Side-chain changes in a nanobody directed at a DUF2255 family protein

The nanobody covered a surface built from loops, a stretch of strand and parts of helices on its target, a DUF2255 family protein from unclassified Chloroflexota. Charged, polar and aromatic side chains lay close together across this patch. All structures were predicted, and each outcome was computed from the modelled interface rather than measured.

Target sequence: MSFPPATLALLDRTAEVDIETRSAKGAAHRVPIWVVVDGEDVFVRTYRGDKSRWYRELRAAPGALVAGSKRIGVRAVPATDRESIRRTSDAYRAKYAKSGSLNSMLRQAVLDTTLRLEPA

Starting nanobody sequence: DVQLVESGGGLVQPGGSLRLSCAASGFDDDDYIMGWFRQAPGKEREFIGAIFLNNNETFYAVSEWGRFTISRDNSKNTLYLQMNSLRPEDTAVYYCAATNGPGFRSASDYYYWGQGTLVTVSS

Residues were numbered sequentially along each chain, without an antibody numbering scheme. Each variant was made from the working design, meaning the best design up to that point, and was compared with it.

With arginine in place of Phe104 in the nanobody's CDR3, predicted affinity was lower than that of the starting design. The phenylalanine had rested against target Tyr47 and Ser104 while its backbone hydrogen-bonded to Ser101. The variant could not be placed reliably on the target, but a flexible, charged side chain was probably a poor substitute for a ring beside a tyrosine.

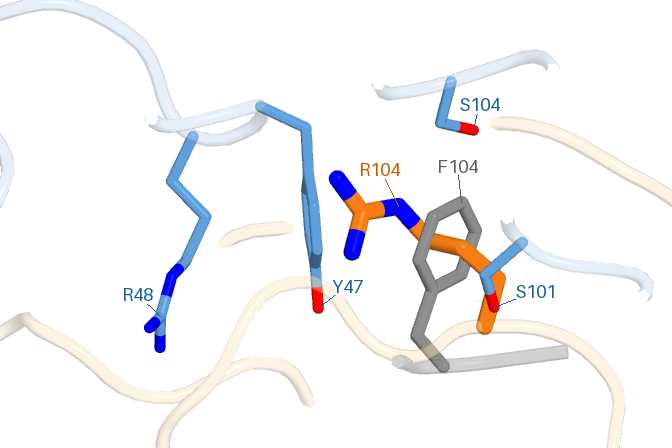
Arginine in place of Phe104, laid onto the earlier design's pose, with the old side chain gray, the new one orange and target Tyr47, Arg48, Ser101 and Ser104 blue. The close-ups each come from a single predicted structure, whose polar contacts are dashed; only those that persist from model to model count as bonds in the text.

Glutamine in place of Asp28 in CDR1, together with tyrosine in place of Asn54 in CDR2, also lowered predicted affinity. Asp28 had formed a salt bridge with target Arg53, and Asn54 had hydrogen-bonded to the backbone of target Arg48 and touched Lys51. No dependable model of the complex emerged, and either the lost charge or the added bulk could have been responsible.

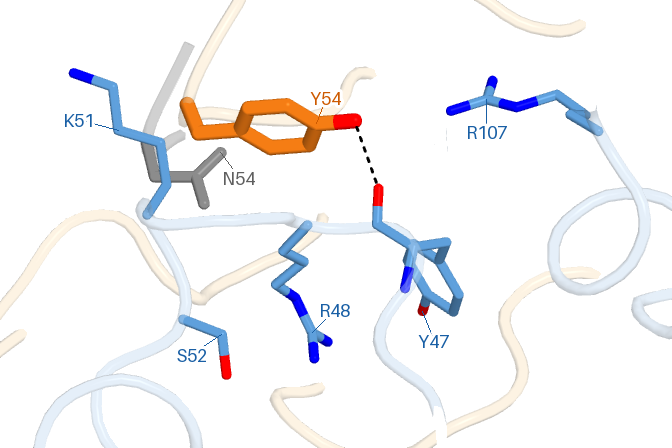
Tyrosine in place of Asn54, near target Tyr47, Arg48, Lys51 and Ser52.

A variant with tyrosine in place of Phe52 in CDR2 and arginine in place of Gly101 in CDR3 had higher predicted affinity and became the working design. Gly101 had offered only a backbone hydrogen bond to target Tyr47. Arg101 formed a salt bridge with target Glu16, lay against Pro32 and bonded through its backbone to Arg48. The ring at position 52 shifted from target Tyr47 to Arg48 and Ser52, while nanobody Phe59 gained contact with Tyr47.

In CDR1, Asp28 lost its salt bridge, and Asp31 lost its contact with target Ser52 and its bond to the Arg53 backbone. The new charge pair plausibly outweighed these losses, although this variant alone could not separate the two changes.

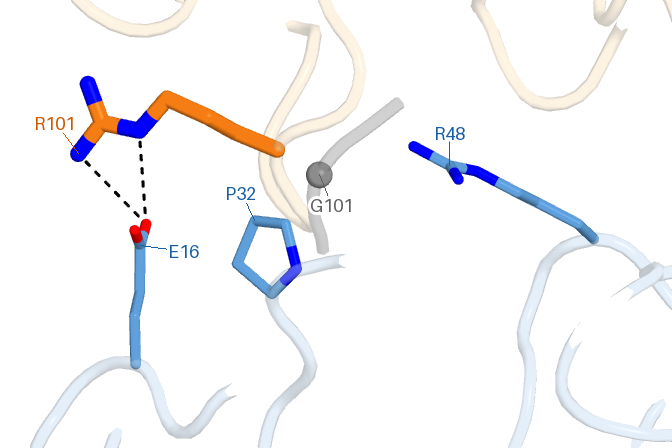
Arginine in place of Gly101, with target Glu16, Pro32 and Arg48.

Glutamate in place of Tyr52 and glycine in place of Asn55, both in CDR2, gave much lower predicted affinity. The pair removed a ring that had leaned on target Arg48 and Ser52 and an asparagine that had bonded to the Arg48 backbone. The new binding geometry was uncertain. Reduced nonpolar contact and a more flexible loop were both possible causes.

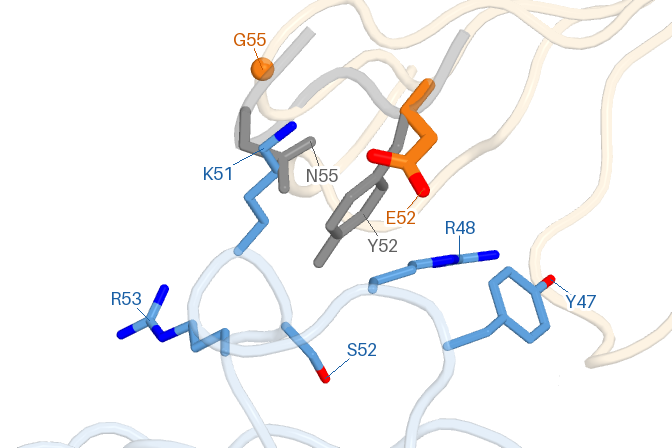
Glutamate in place of Tyr52 and glycine in place of Asn55, near target Tyr47, Arg48, Lys51, Ser52 and Arg53.

Glutamate in place of Asn54 left predicted affinity lower. In the working design this CDR2 asparagine only grazed target Lys51, Ser52 and Arg56. The glutamate lay against Lys51 but formed no salt bridge with it. The contacts did not clearly explain the decline, though partly shielding an unpaired charge from water can be costly.

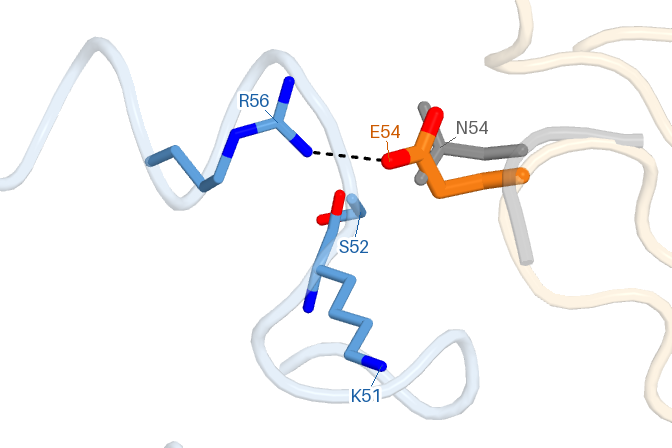
Glutamate in place of Asn54, with target Lys51, Ser52 and Arg56.

When aspartate stood in place of Arg101, predicted affinity was far lower. The change put a short acidic side chain where arginine had paired with target Glu16 and reached across Pro32. The model gave no trustworthy placement, but turning an attraction to Glu16 into a repulsion would account for the result.

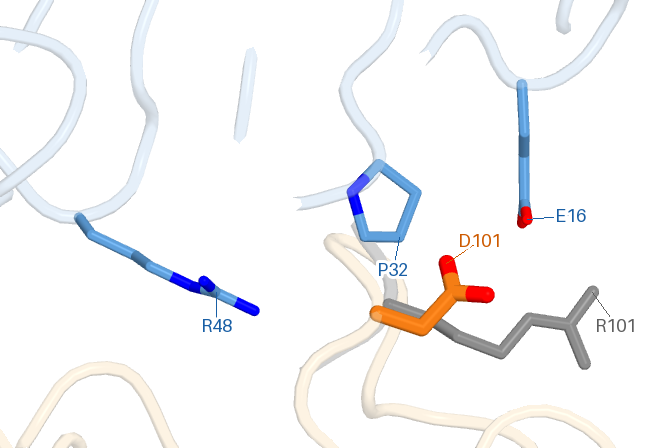
Aspartate in place of Arg101, laid onto the earlier design's pose beside target Glu16, Pro32 and Arg48.

Threonine in place of Ile33 in CDR1 made predicted affinity much higher, and the change joined Tyr52 and Arg101 in the working design. Isoleucine had made nonpolar contact with target Tyr47, whereas threonine hydrogen-bonded to Arg48. Nearby, nanobody Asp31 gained hydrogen bonds to target Ser52 and to the backbones of Arg53 and Trp54.

Some contacts were given up: nanobody Tyr52 left target Ser52, nanobody Phe59 left target Tyr47, and the backbone of nanobody Pro102 no longer bonded to that tyrosine. Threonine is branched like isoleucine but is smaller and carries a hydroxyl, which may have let CDR1 settle into better hydrogen-bonding range of the target.

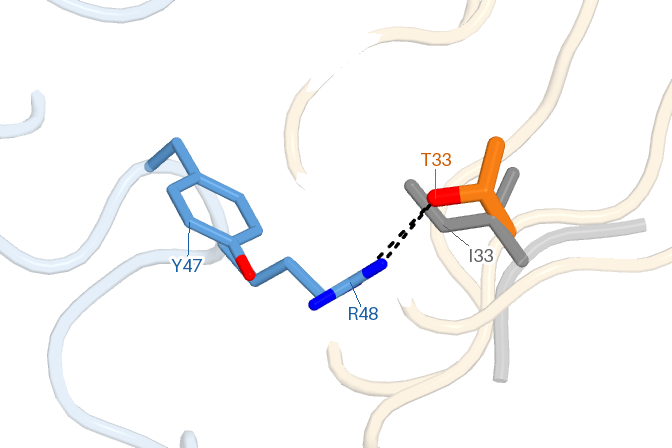
Threonine in place of Ile33, with target Tyr47 and Arg48.

Combining histidine in place of Asn55 in CDR2 with lysine in place of Arg105 in CDR3 produced lower predicted affinity. Histidine kept the bond to the target Arg48 backbone and added contact with Lys51. Lysine still touched target Gly100 and made a backbone bond to Ser101, but lacked arginine's hydrogen bond to the Gly100 backbone. Elsewhere, nanobody Asp29 and Tyr32 gained bonds to target His29 and Arg48, respectively, and nanobody Asn54 switched from the backbone of Arg48 to its side chain. These mixed shifts pointed to no single cause.

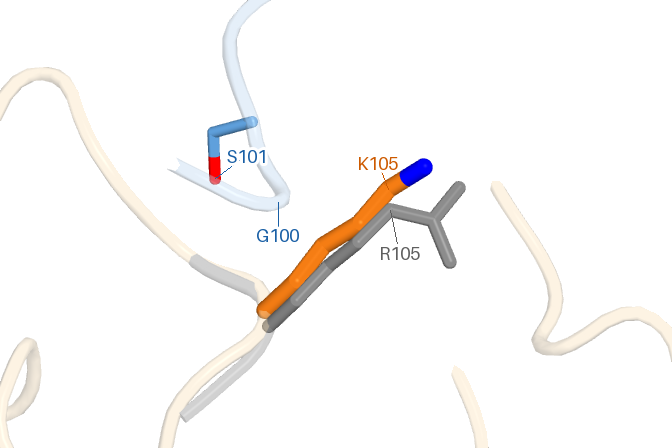
Lysine in place of Arg105, with target Gly100 and Ser101.

Serine in place of Thr99 in CDR3 resulted in far lower predicted affinity. The threonine had only brushed target Arg48, and the variant had no reliable bound model, so contacts did not explain the size of the effect. The missing methyl group may have helped support the shape of the loop.

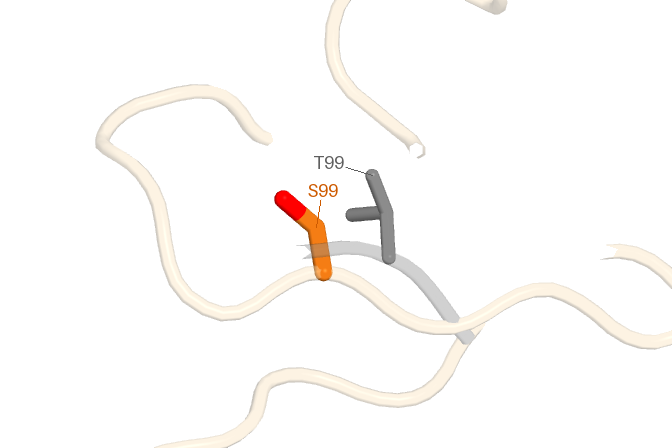
Serine in place of Thr99, with no target residue close enough to be drawn.

With phenylalanine in place of both Asn54 and Asn55, predicted affinity was much lower. Each asparagine had hydrogen-bonded to the backbone of target Arg48. The rings instead lay against target Arg48 and Gly49, the first also reaching Lys51 and the second Val110. Nanobody Asp31 meanwhile lost its hold on target Arg53 and Trp54. The added nonpolar contact apparently did not make up for the hydrogen bonds lost in CDR2 and CDR1.

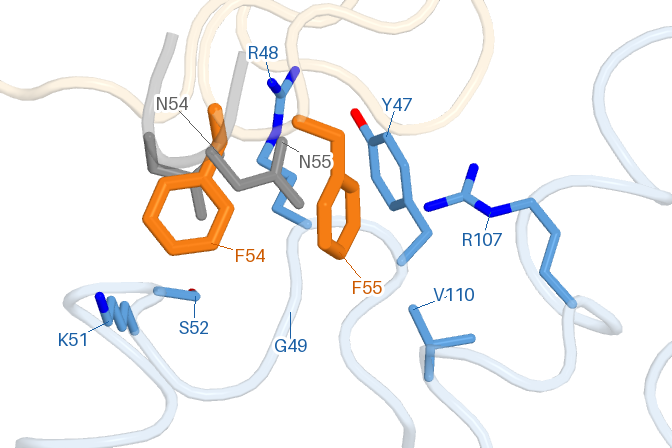
Phenylalanine in place of Asn54 and Asn55, with target residues including Arg48, Gly49, Lys51 and Val110.

Tyrosine in place of Arg101 sharply lowered predicted affinity. A neutral ring could not reproduce the salt bridge to target Glu16, even if it could in principle stack on Pro32. Whether it did so was unclear, because the variant's position on the target was unresolved.

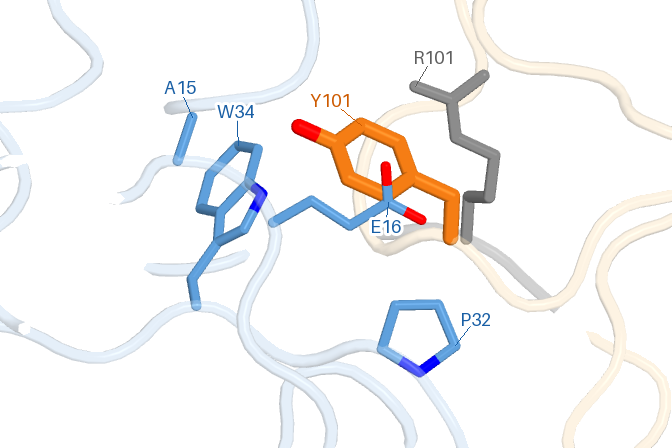
Tyrosine in place of Arg101, near target Ala15, Glu16, Pro32 and Trp34.

For tryptophan in place of Thr33, predicted affinity was again far lower. The hydroxyl-bearing residue that had bonded to target Arg48 was gone, and no well-defined complex was predicted. Together with the isoleucine comparison, this suggested that the space beside target Tyr47 and Arg48 suited a small polar side chain.

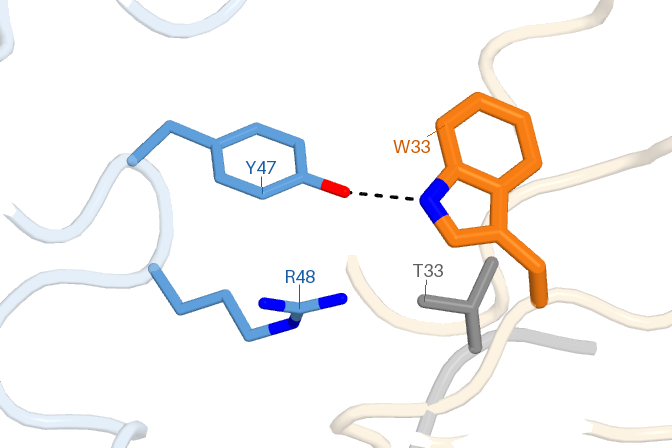
Tryptophan in place of Thr33, with target Tyr47 and Arg48.

The variant carrying glutamine in place of Phe104 had lower predicted affinity. In the working design the ring sat against target Ser101 and Ser104. Glutamine kept the backbone bond to Ser101, touched target Tyr47 and hydrogen-bonded to Ser104. However, nanobody Pro102 lost contact with Tyr47, and nanobody Arg105 came away from target Gly100. The ring may therefore have helped position its CDR3 neighbors.

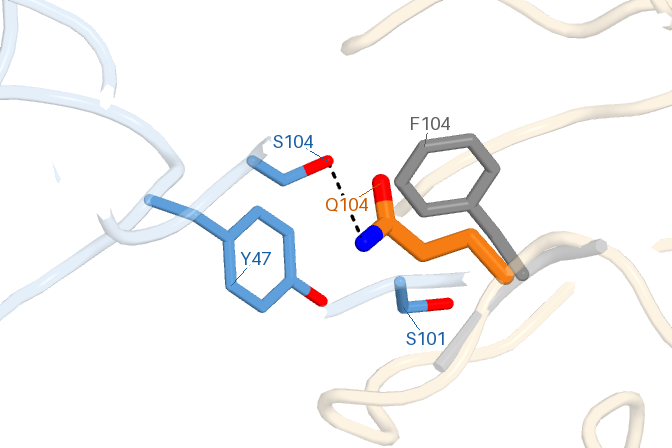
Glutamine in place of Phe104, with target Tyr47, Ser101 and Ser104.

Tyrosine in place of Pro102 in CDR3 led to much lower predicted affinity. The proline had nestled among target Glu16, Pro32, Ile33, Trp34 and Tyr47. The tyrosine's contacts could not be established, but it was probably too large for that recess, and it removed proline's restraint on the loop backbone.

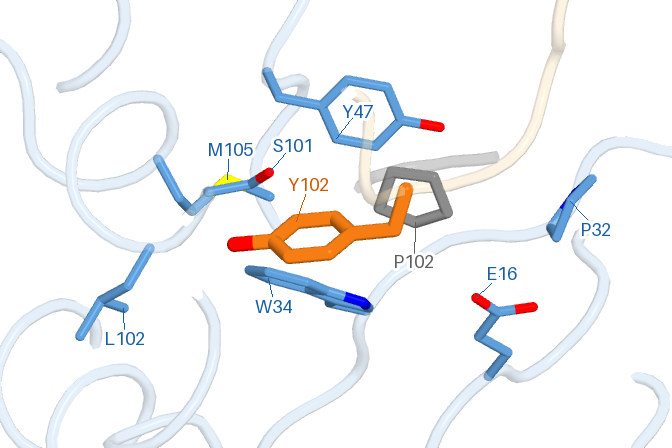
Tyrosine in place of Pro102, laid onto the earlier design's pose among target residues including Glu16, Pro32, Trp34 and Tyr47.

With histidine in place of Arg101, predicted affinity was far lower. Histidine still touched target Glu16 and Pro32 and made backbone bonds to Tyr47 and Arg48, but the salt bridge was absent. In the nanobody, Asp28 regained its salt bridge to target Arg53, Asn100 moved from target Pro32 to Val31, and Pro102 lost contact with target Glu16. Histidine is shorter than arginine and mostly uncharged, so this result, like those for aspartate and tyrosine, pointed to the value of a positive charge that could reach Glu16.

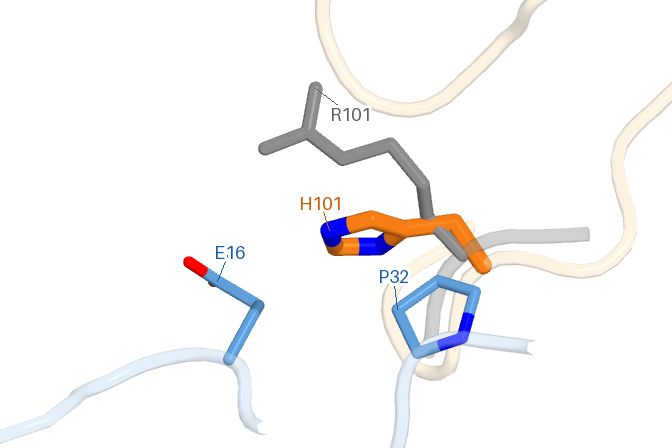
Histidine in place of Arg101, with target Glu16 and Pro32.

Isoleucine in place of Pro102, paired with asparagine in place of Phe104, gave much lower predicted affinity. The variant lost both the proline seated against target Trp34 and the ring beside target Ser101 and Ser104, and its binding mode remained uncertain. Other single changes at each position had been unfavorable, so both may have contributed.

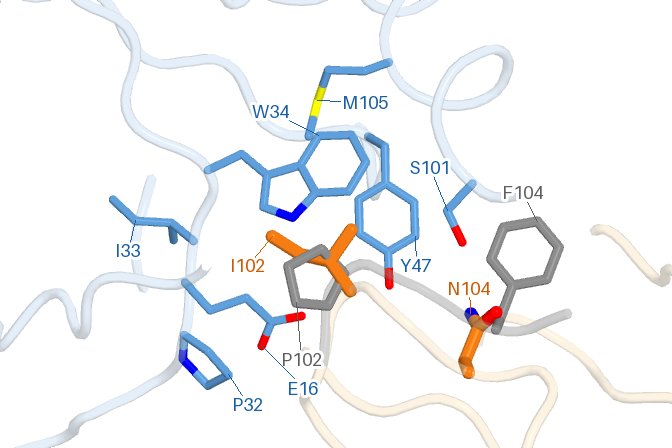
Isoleucine in place of Pro102 and asparagine in place of Phe104, near target Glu16, Pro32, Trp34, Tyr47 and Ser101.

Leucine in place of Tyr52 yielded higher predicted affinity and was kept. The tyrosine had contacted target Tyr47 and Arg48 and hydrogen-bonded to Ser104, whereas leucine touched only Tyr47. In CDR1, Asp29 and Asp31 both gained hydrogen bonds to target His29. Nanobody Asn54 lost its bond to the target Arg48 backbone, and nanobody Pro102 lost contact with Tyr47. Leucine's own contacts did not explain the gain, but its smaller size may have allowed CDR1 to fit more closely.

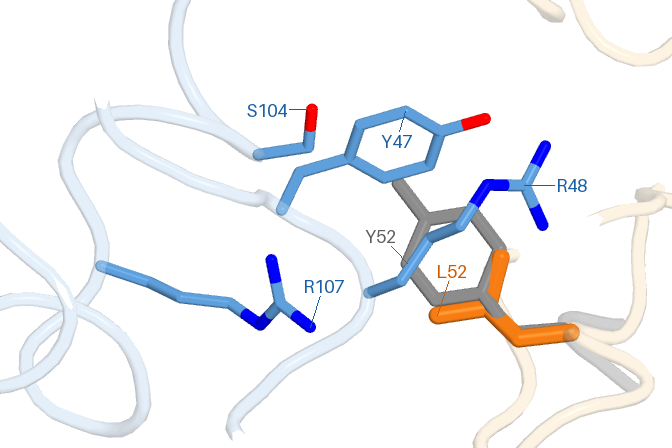
Leucine in place of Tyr52, with target Tyr47, Arg48, Ser104 and Arg107.

This variant was the best of the series. It carried threonine in place of Ile33, leucine in place of Phe52 and arginine in place of Gly101. Its predicted affinity was much higher than that of the starting design, and its interface was modelled with confidence.

Final nanobody sequence: DVQLVESGGGLVQPGGSLRLSCAASGFDDDDYTMGWFRQAPGKEREFIGAILLNNNETFYAVSEWGRFTISRDNSKNTLYLQMNSLRPEDTAVYYCAATNRPGFRSASDYYYWGQGTLVTVSS

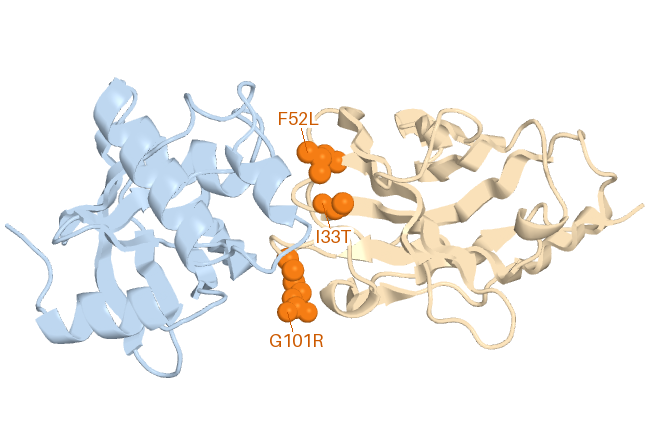
The whole final complex, with the target pale blue, the nanobody pale orange and the side chains that differ from the start shown as orange spheres.

Overall, the predictions favored a CDR3 with a long, positively charged side chain at position 101 to pair with target Glu16, and a compact proline at 102 against target Pro32, Ile33 and Trp34. They also favored phenylalanine at 104, beside target Tyr47, Ser101 and Ser104, and threonine over serine at 99, despite its slight contact. Nanobody Arg105 bonded to the target Gly100 backbone, although its role was never tested alone.

In CDR1, the predictions favored a small hydroxyl-bearing residue at 33, bonding to target Tyr47 and Arg48, and the best design used aspartates at 29 and 31 to engage target His29 and Arg53. In CDR2, they preferred leucine to tyrosine at 52, with asparagines retained at 54 and 55 and with nanobody Glu57 and Phe59 meeting target Arg107. The changes to avoid, by these predictions, were acidic or aromatic residues at 101, large rings at 33 or 102 or at 54 and 55 together, glutamate at 54, and polar or charged replacements for the ring at 104.